Changes to a minibinder against a tetratricopeptide repeat protein

The target was a tetratricopeptide repeat protein, or possibly one domain of it, from an unclassified Candidatus Omnitrophota bacterium. Its sequence: MKVRKTIFIIILTFAMEYSAFATDMTKIYKKAESDAKGGHADFAFMGYRKVLSANPKESYKQQALFAVAEYYYKMSDHKNSAKYFKEYLKVSKDENGRLFAFVYLMKLAKIEKNESLIVDLESEIKLVKRNSFIFDNTKEYSFESPLNRNHRAVYYIDKIEFYVEKENIASIFF

The site was a mostly helical surface that mixed aromatic and methionine side chains with charged ones. The starting binder had 70 residues: MTEKQVLARLLEDPDEPEEAKRRVREAGGDPDVVAAKLRRRFESMIRSYEKSPNADPEQLAQLREIKARV

Predicted complex (target, then binder):
């Protein structure tokens, strides 16, 4: 009788911990999104970091990686920023998000003065949307980052201009 | 190490504020100047977040504890 109650309590405790864990990650992710939309990037970063530590599902992982990388970039932690943008590129299928991950990595490569990496990253950036650019002399692509910051790429005949919240952050010439 | 870099590290691992002070000294910085800037940033963050309907009391408590140790 006590053995059956002990086994039942163990099973119930496991079910409660599993349920609490799953709820926590969804709750933490949604709160991080809301904090970012409310202009609280520091708190969104804390939430996205917690999400990453818990082996998140692919969609949460993709979003959290970009947010964390972007936050580290804002804070001038170039090593961690590059690390998380590289991880983002391994998992993301969002073409516009990938474009800006390459742009951030290029800017970090310029800070490191890694000339061969700069050339490689500029080549990757120039190939994104190339067919659309050839047939449309001016083309704009948007990406709302998980930190709720607007990213825009504007294609001209001779260059690509990259903007975050209306600030030009990079220019790449053909 | 700048105050922005220290802030990101403290938000990543809030149990490491003494490590951050040590790194500032090793880099030749003045930890009192960095600490004053960090206190100001934490105060601003907390005041702004307290007004949010989405504010998490546990996160606020954590930030207040970090601020007190800085």
């Amino acid at each position: 009788m006590k053995v059956r109650k002990t086994i039942f309590i163990i099973i119930l405790t496991f079910a409660m911990e599993y349920s609490a864990f799953a709820t926590d990650m969804t709750k933490i992710y949604k709160k991080a999104e809301s904090d970012a939309k409310g202009g609280h990037a520091d708190f969104a970063f804390m939430g996205y970091r917690k999400v990453l530590s818990a082996n998140p599902k692919e969609s949460y992982k993709q979003q959290a990686l970009f947010a964390v990388a972007e936050y580290y970039y804002k804070m001038s932690d170039h090593k961690n920023s590059a690390k998380y943008f590289k991880e983002y590129l391994k998992v993301s299928k969002d073409e516009n998000g990938r474009l800006f991950a390459f742009v951030y990595l290029m800017k970090l490569a310029k800070i490191e003065k890694n000339e061969s990496l700069i050339v490689d990253l500029e080549s990757e950036i120039k190939l994104v949307k190339r067919n659309s650019f050839i047939f449309d002399n001016t083309k704009e692509y948007s990406f709302e980052s998980p930190l709720n910051r607007n990213h825009r790429a504007v294609y001209y005949i001779d260059k690509i201009e990259f903007y975050v919240e209306k600030e030009n952050i990079a220019s790449i010439f053909f | 190490m700048t105050e922005k870099q220290v802030l990101a590290r403290l938000l990543e691992d809030p149990d490491e504020p003494e490590e951050a002070k040590r790194r500032v000294r090793e880099a030749g910085g003045d930890p009192d100047v960095v600490a004053a800037k960090l206190r100001r940033r934490f105060e601003s963050m907390i005041r702004s977040y307290e007004k949010s309907p989405n504010a998490d009391p546990e996160q606020l408590a954590q930030l207040r504890e970090i601020k007190a140790r800085v």

All structures and binding effects here were computed rather than measured, and they may be mistaken.

The first mutant carried K4I and A8I in helix 1 and Q62L in helix 4, and was predicted to bind less tightly than the start. All three added hydrophobic surface, but neither sequence had a reliable placement on the target, so contacts could not explain the loss.

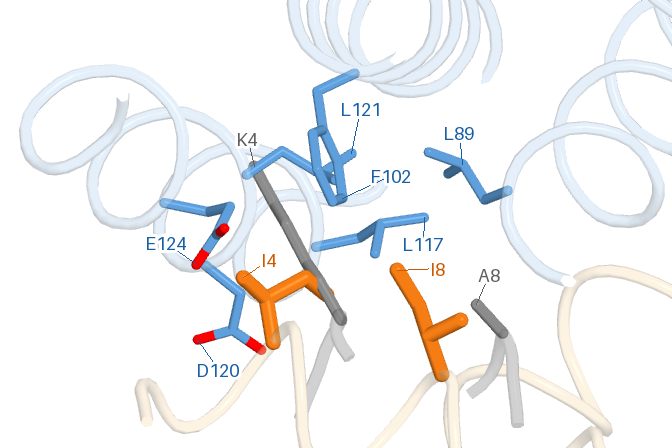
K4I and A8I near target F102, L117 and L121, with the old binder overlaid on the new pose (old side chains gray, new orange, target blue). In every panel, a dashed line is a polar contact in that particular model; some don't hold up in repeat predictions, and the text doesn't count them.

Next, K4R, Y49Q in helix 3 and L63D in helix 4 lowered predicted binding. Two large, mostly nonpolar side chains became polar, though again there was no dependable complex to interpret.

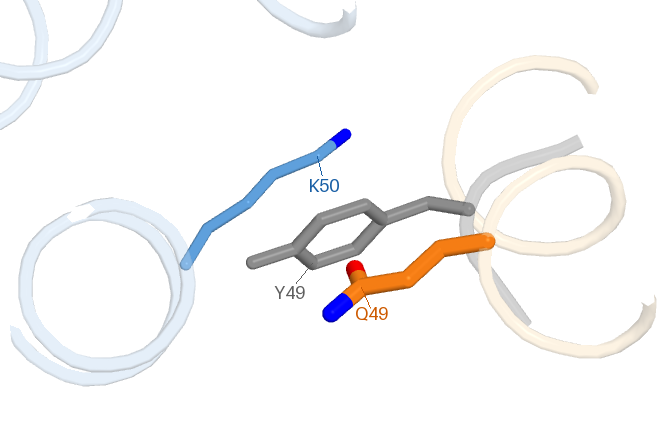
Y49Q near target K50, with the old binder overlaid on the new pose.

With I66M in helix 4, modelled binding was stronger, and this became the working design. The binder now took a defined position, yet M66 made no consistent target contact. The more flexible methionine may have acted indirectly, through the packing of the binder's own helices.

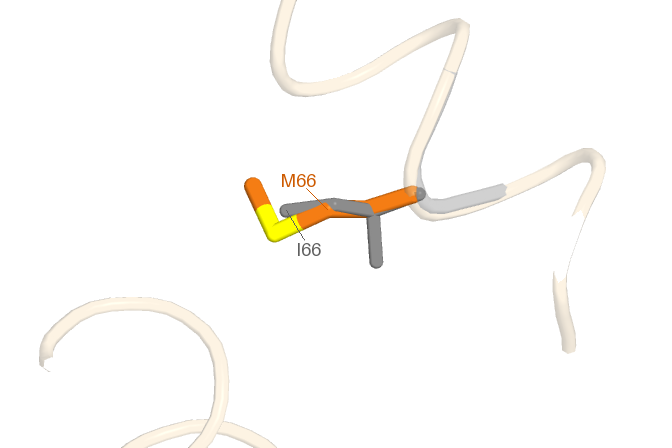
I66M, with no target residue close enough to draw.

Given E12L, K37T, Q59R and V70I, the binder was expected to bind far less readily, and its placement became uncertain. Its E12 had formed a salt bridge with target R49 and a hydrogen bond with target Y72, while its Q59 lay against target F43. Disturbing either spot could have contributed.

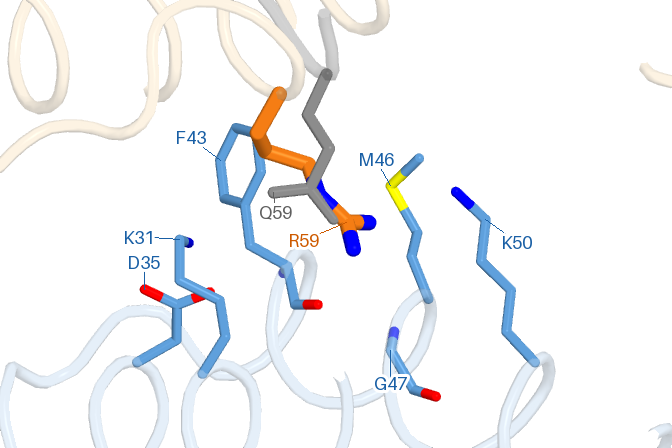
Q59R overlaid on the earlier pose, near target F43, M46 and K50.

Following R9Y, L11V and R41Q, predicted binding was much less tight, with no settled arrangement. L11 in helix 1 had nestled against target D42, F45, M46 and Y71, whereas the other two positions made little or no contact. The shorter valine plausibly failed to fill that space.

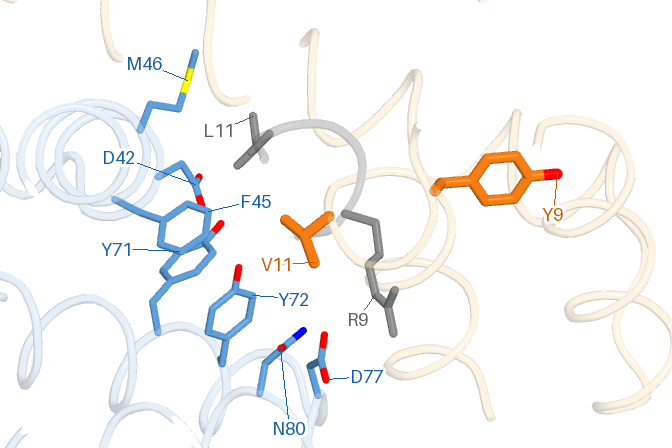
L11V and R9Y overlaid on the earlier pose, near target F45, M46 and Y71.

Together, Q5R, S48G and Y49H sharply lowered computed binding and left the pose undefined. Binder Q5 had hydrogen-bonded to the backbone of target S76. Binder Y49 had hydrogen-bonded to target K31 and D35 and rested against H40 and F43. Histidine has less reach, and the neighbouring glycine may also have loosened helix 3.

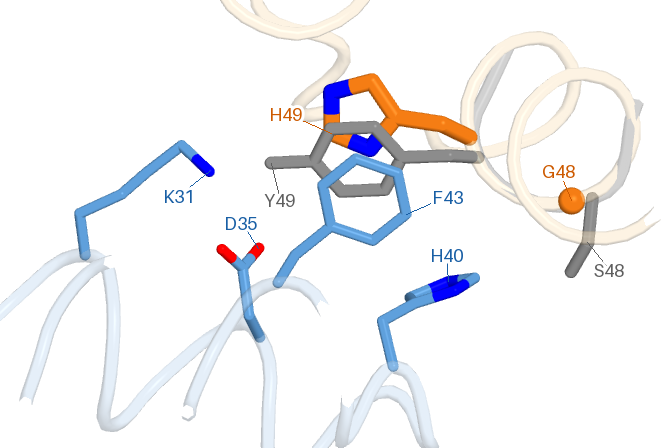
Y49H and S48G overlaid on the earlier pose, near target K31, D35, H40 and F43.

With E12D, R41I and L63V in place, predicted binding was far stronger, and all three were carried forward. The shorter D12 kept the links to target R49 and Y72 and added packing against F45 and Y72. V63 still met target F43 and M46, while I41 gave up a glancing contact with target D42 and M75. Elsewhere, binder A8 reached target Y71, and binder Q59 hydrogen-bonded to the backbone of target F43. Smaller side chains perhaps let the helices sit closer, though no single replacement could be credited.

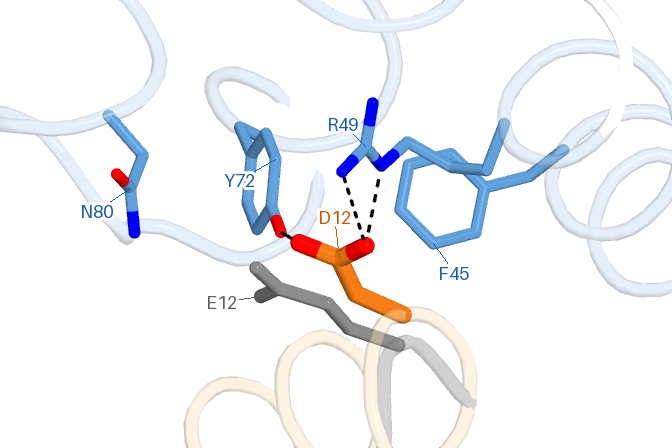
E12D beside target F45, R49 and Y72.

Carrying K4F, M45R, Y49H and S52L, the binder was modelled as binding far less readily, although it stayed docked. F4 still touched target M75, and L52 target H40. R45 gained a salt bridge with target D42 but left target F43, and H49 hydrogen-bonded to target K31 while losing D35 and H40. Binder Q59 replaced N54 as a partner of target K31, and binder E58 paired with target K50. The new polar links apparently did not repay the lost packing.

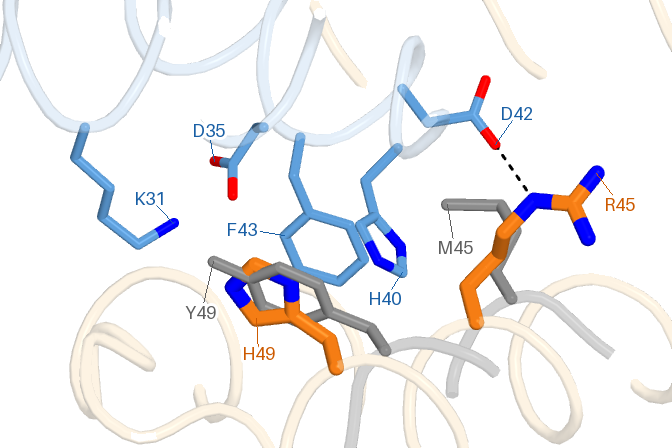
Y49H and M45R beside target K31, D35, H40, D42 and F43.

After Q5M, L11M, Y49W and V63A, the binder was expected to hold much less tightly and could not be placed reliably. All four positions had touched the target. Methionine lacked the amide of Q5, tryptophan lacked the hydroxyl of Y49, and alanine offered target F43 and M46 less surface, so several causes were possible.

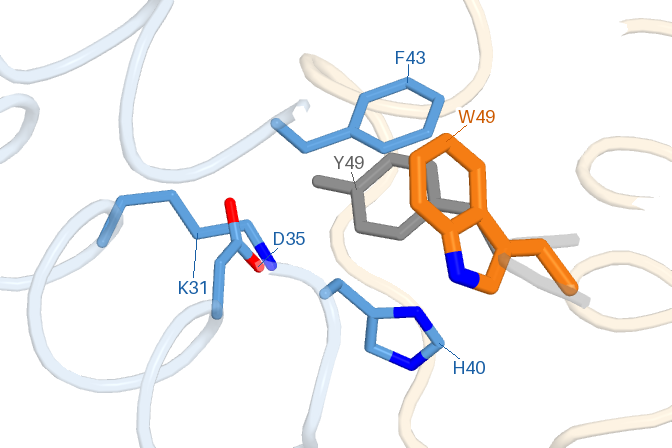
Y49W overlaid on the earlier pose, near target D35, H40 and F43.

The replacements L7E, M45F and N54Q greatly reduced predicted binding, leaving no clear complex. Binder L7 had grazed target D42, which a glutamate might repel. A rigid ring might also fit target D42 and F43 less well than M45 had. Loop residue N54 had bonded to target K31 through its backbone, making its part harder to judge.

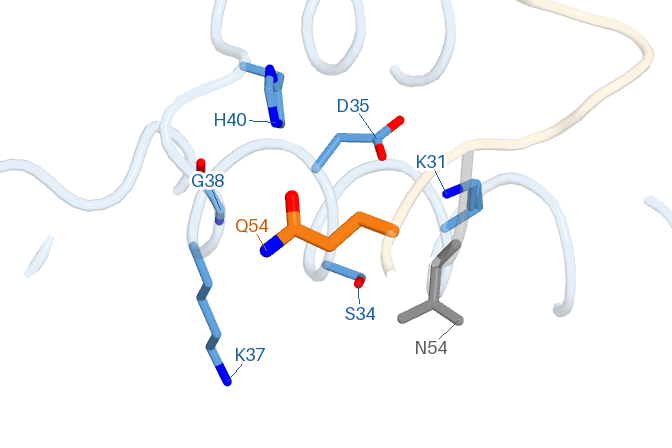
N54Q overlaid on the earlier pose, near target K31, S34 and D35.

With Q5R, M45W, S52K and L60M, computed binding was far weaker and the docking uncertain. Tryptophan may have been too bulky where binder M45 met target D42 and F43. The mutant also put long, positive side chains where Q5 had touched target S76 and S52 had touched target H40.

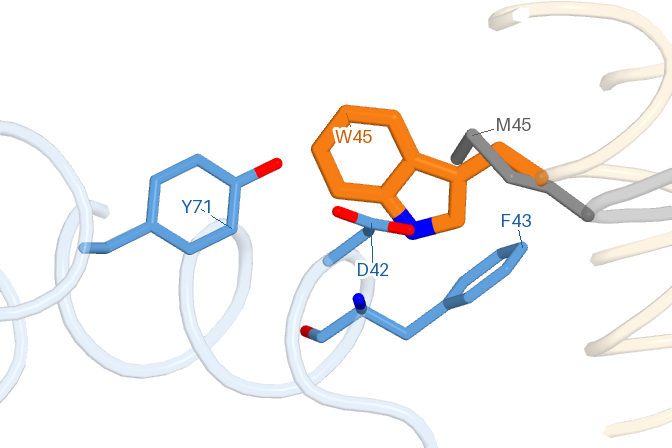
M45W overlaid on the earlier pose, near target D42, F43 and Y71.

Bearing D12N, A55G and L60D, the binder was predicted to engage far less readily and lost its defined position. Asparagine removed the charge paired with target R49, but that need not have been the cause. Glycine could have slackened a loop, and D60 put a charge where leucine had brushed target F43.

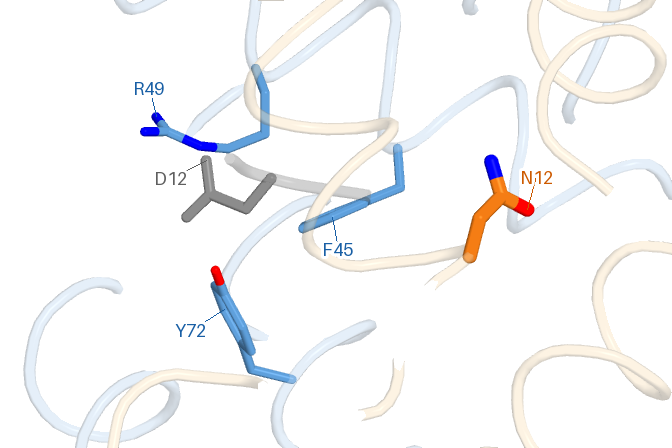
D12N overlaid on the earlier pose, near target F45, R49 and Y72.

Following V63L alone, modelled binding was much less tight, with no trustworthy pose. Leucine had contacted target F43 and M46 in an earlier working design, so it was not inherently incompatible. More likely, the fit reached with D12 and I41 depended on the compact valine.

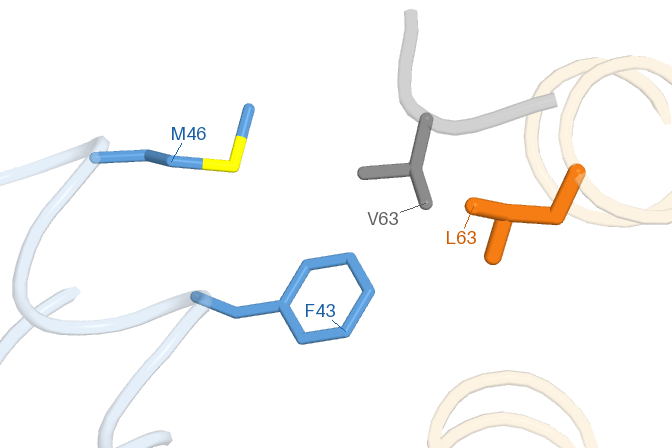
V63L overlaid on the earlier pose, near target F43 and M46.

The combination of D12A, K37L, S44R and S48D raised predicted binding and became the working design. A12 lost the salt bridge and the contact with target Y72, but still lay against target F45 and R49 and hydrogen-bonded to R49 through its own backbone. Binder D13 took over the salt bridge, and binder P14 met target M46. L37 and R44 made no lasting contact, and D48 only skimmed target H40. The small alanine may have let the following loop approach, although the helix 3 replacements could also have helped.

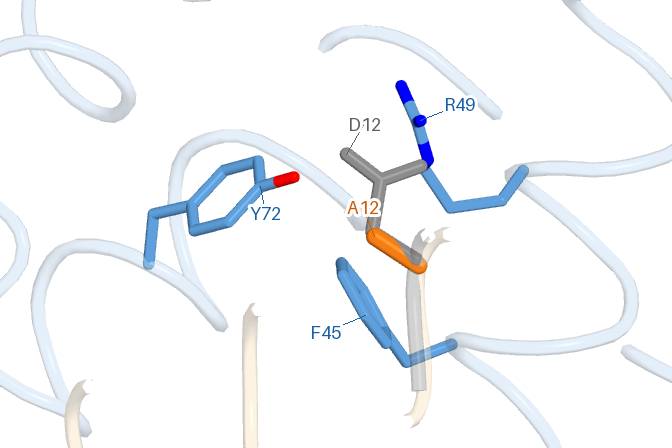
D12A beside target F45, R49 and Y72.

With Y49V alone, expected binding was far weaker, and the binder no longer settled in place. The tyrosine had hydrogen-bonded to target D35 and lain across target H40 and F43. Valine has neither its reach nor its hydroxyl, suggesting that hydrophobicity alone was insufficient here.

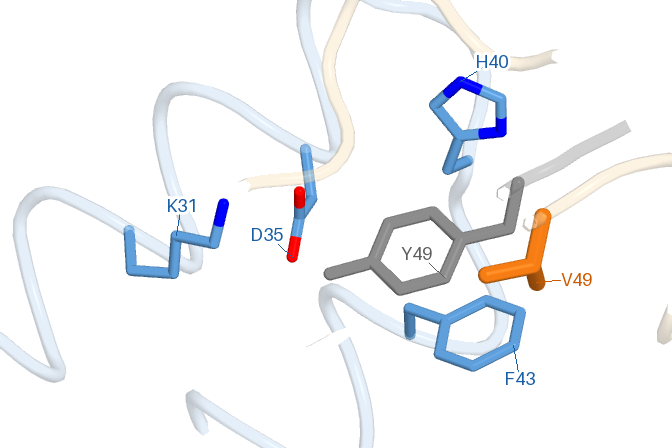
Y49V overlaid on the earlier pose, near target D35, H40 and F43.

Given Q5M, A12Q, D13E and E58Y, the binder was computed to bind much less readily, without a reliable pose. Longer side chains at 12 and 13 may have upset the arrangement around target R49, and methionine could not reproduce the glutamine's hydrogen bond to target S76. Binder E58 had made only marginal contact with target K50.

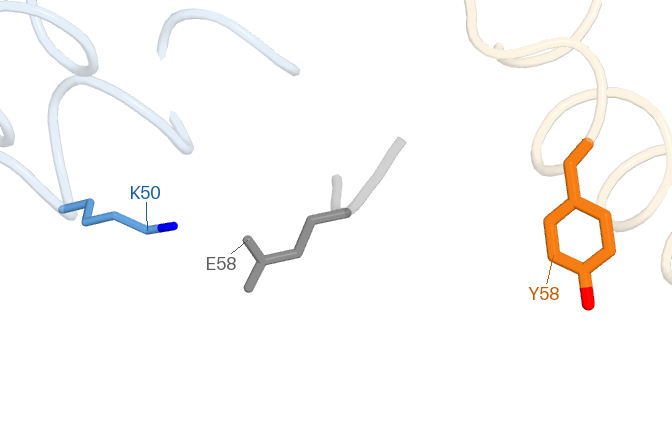
E58Y overlaid on the earlier pose, near target K50.

Following K4M, predicted binding was far less tight and the placement doubtful. The lysine had rested against target M75, as methionine could seemingly have done too, so the contacts did not explain this loss.

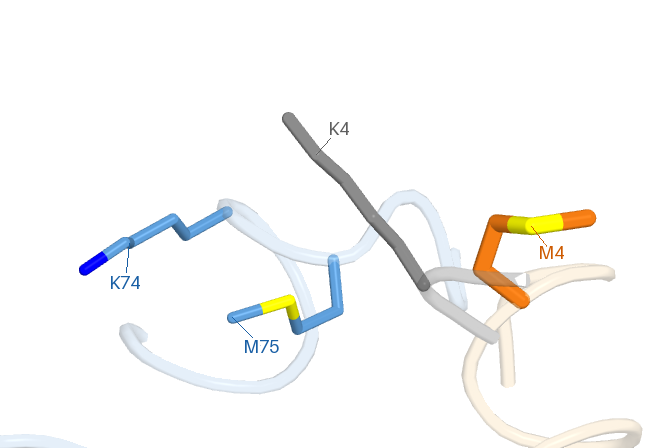
K4M overlaid on the earlier pose, near target K74 and M75.

The best design overall, predicted to bind far better than the start, carried E12A, K37L, R41I, S44R, S48D, L63V and I66M: MTEKQVLARLLADPDEPEEAKRRVREAGGDPDVVAALLRRIFERMIRDYEKSPNADPEQLAQVREMKARV

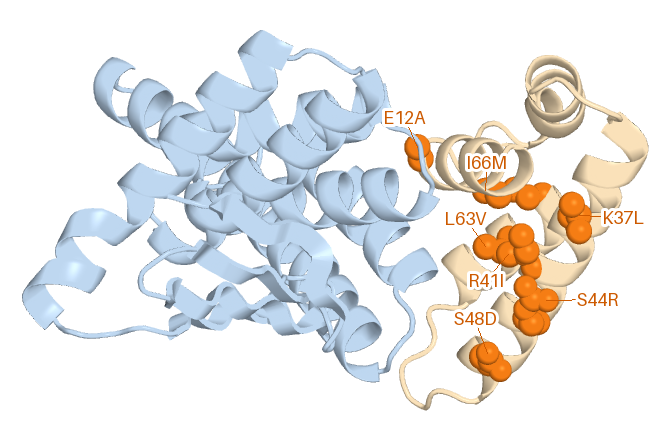
The final complex, with the target pale blue, the binder pale orange and side chains that differ from the start as orange spheres.

The predictions favored a binder that covered the target's nonpolar patch with closely sized side chains. In helix 1, that meant a small A8 against target Y71, Y72 and M75, L11 against target F45 and M46, and a small A12 beside target F45 and R49. From helices 3 and 4, a flexible M45, an aromatic Y49 and a compact V63 gathered around target F43, while binder P14 and Q62 helped cover target M46. Polar links completed the interface, running from binder Q5, D13, Y49, N54 and Q59 to target S76, R49, D35, K31 and the F43 backbone, respectively.

Single replacements gave the clearest support for keeping K4, Y49 and V63, along with M66 outside the interface. Combined replacements argued more tentatively against shortening L11, replacing Q5, putting a ring or a charge at 45, or placing acids at 7 and 60. Extra bulk or extra salt bridges did not ensure better predicted binding, and both favorable sets of interface changes included smaller side chains.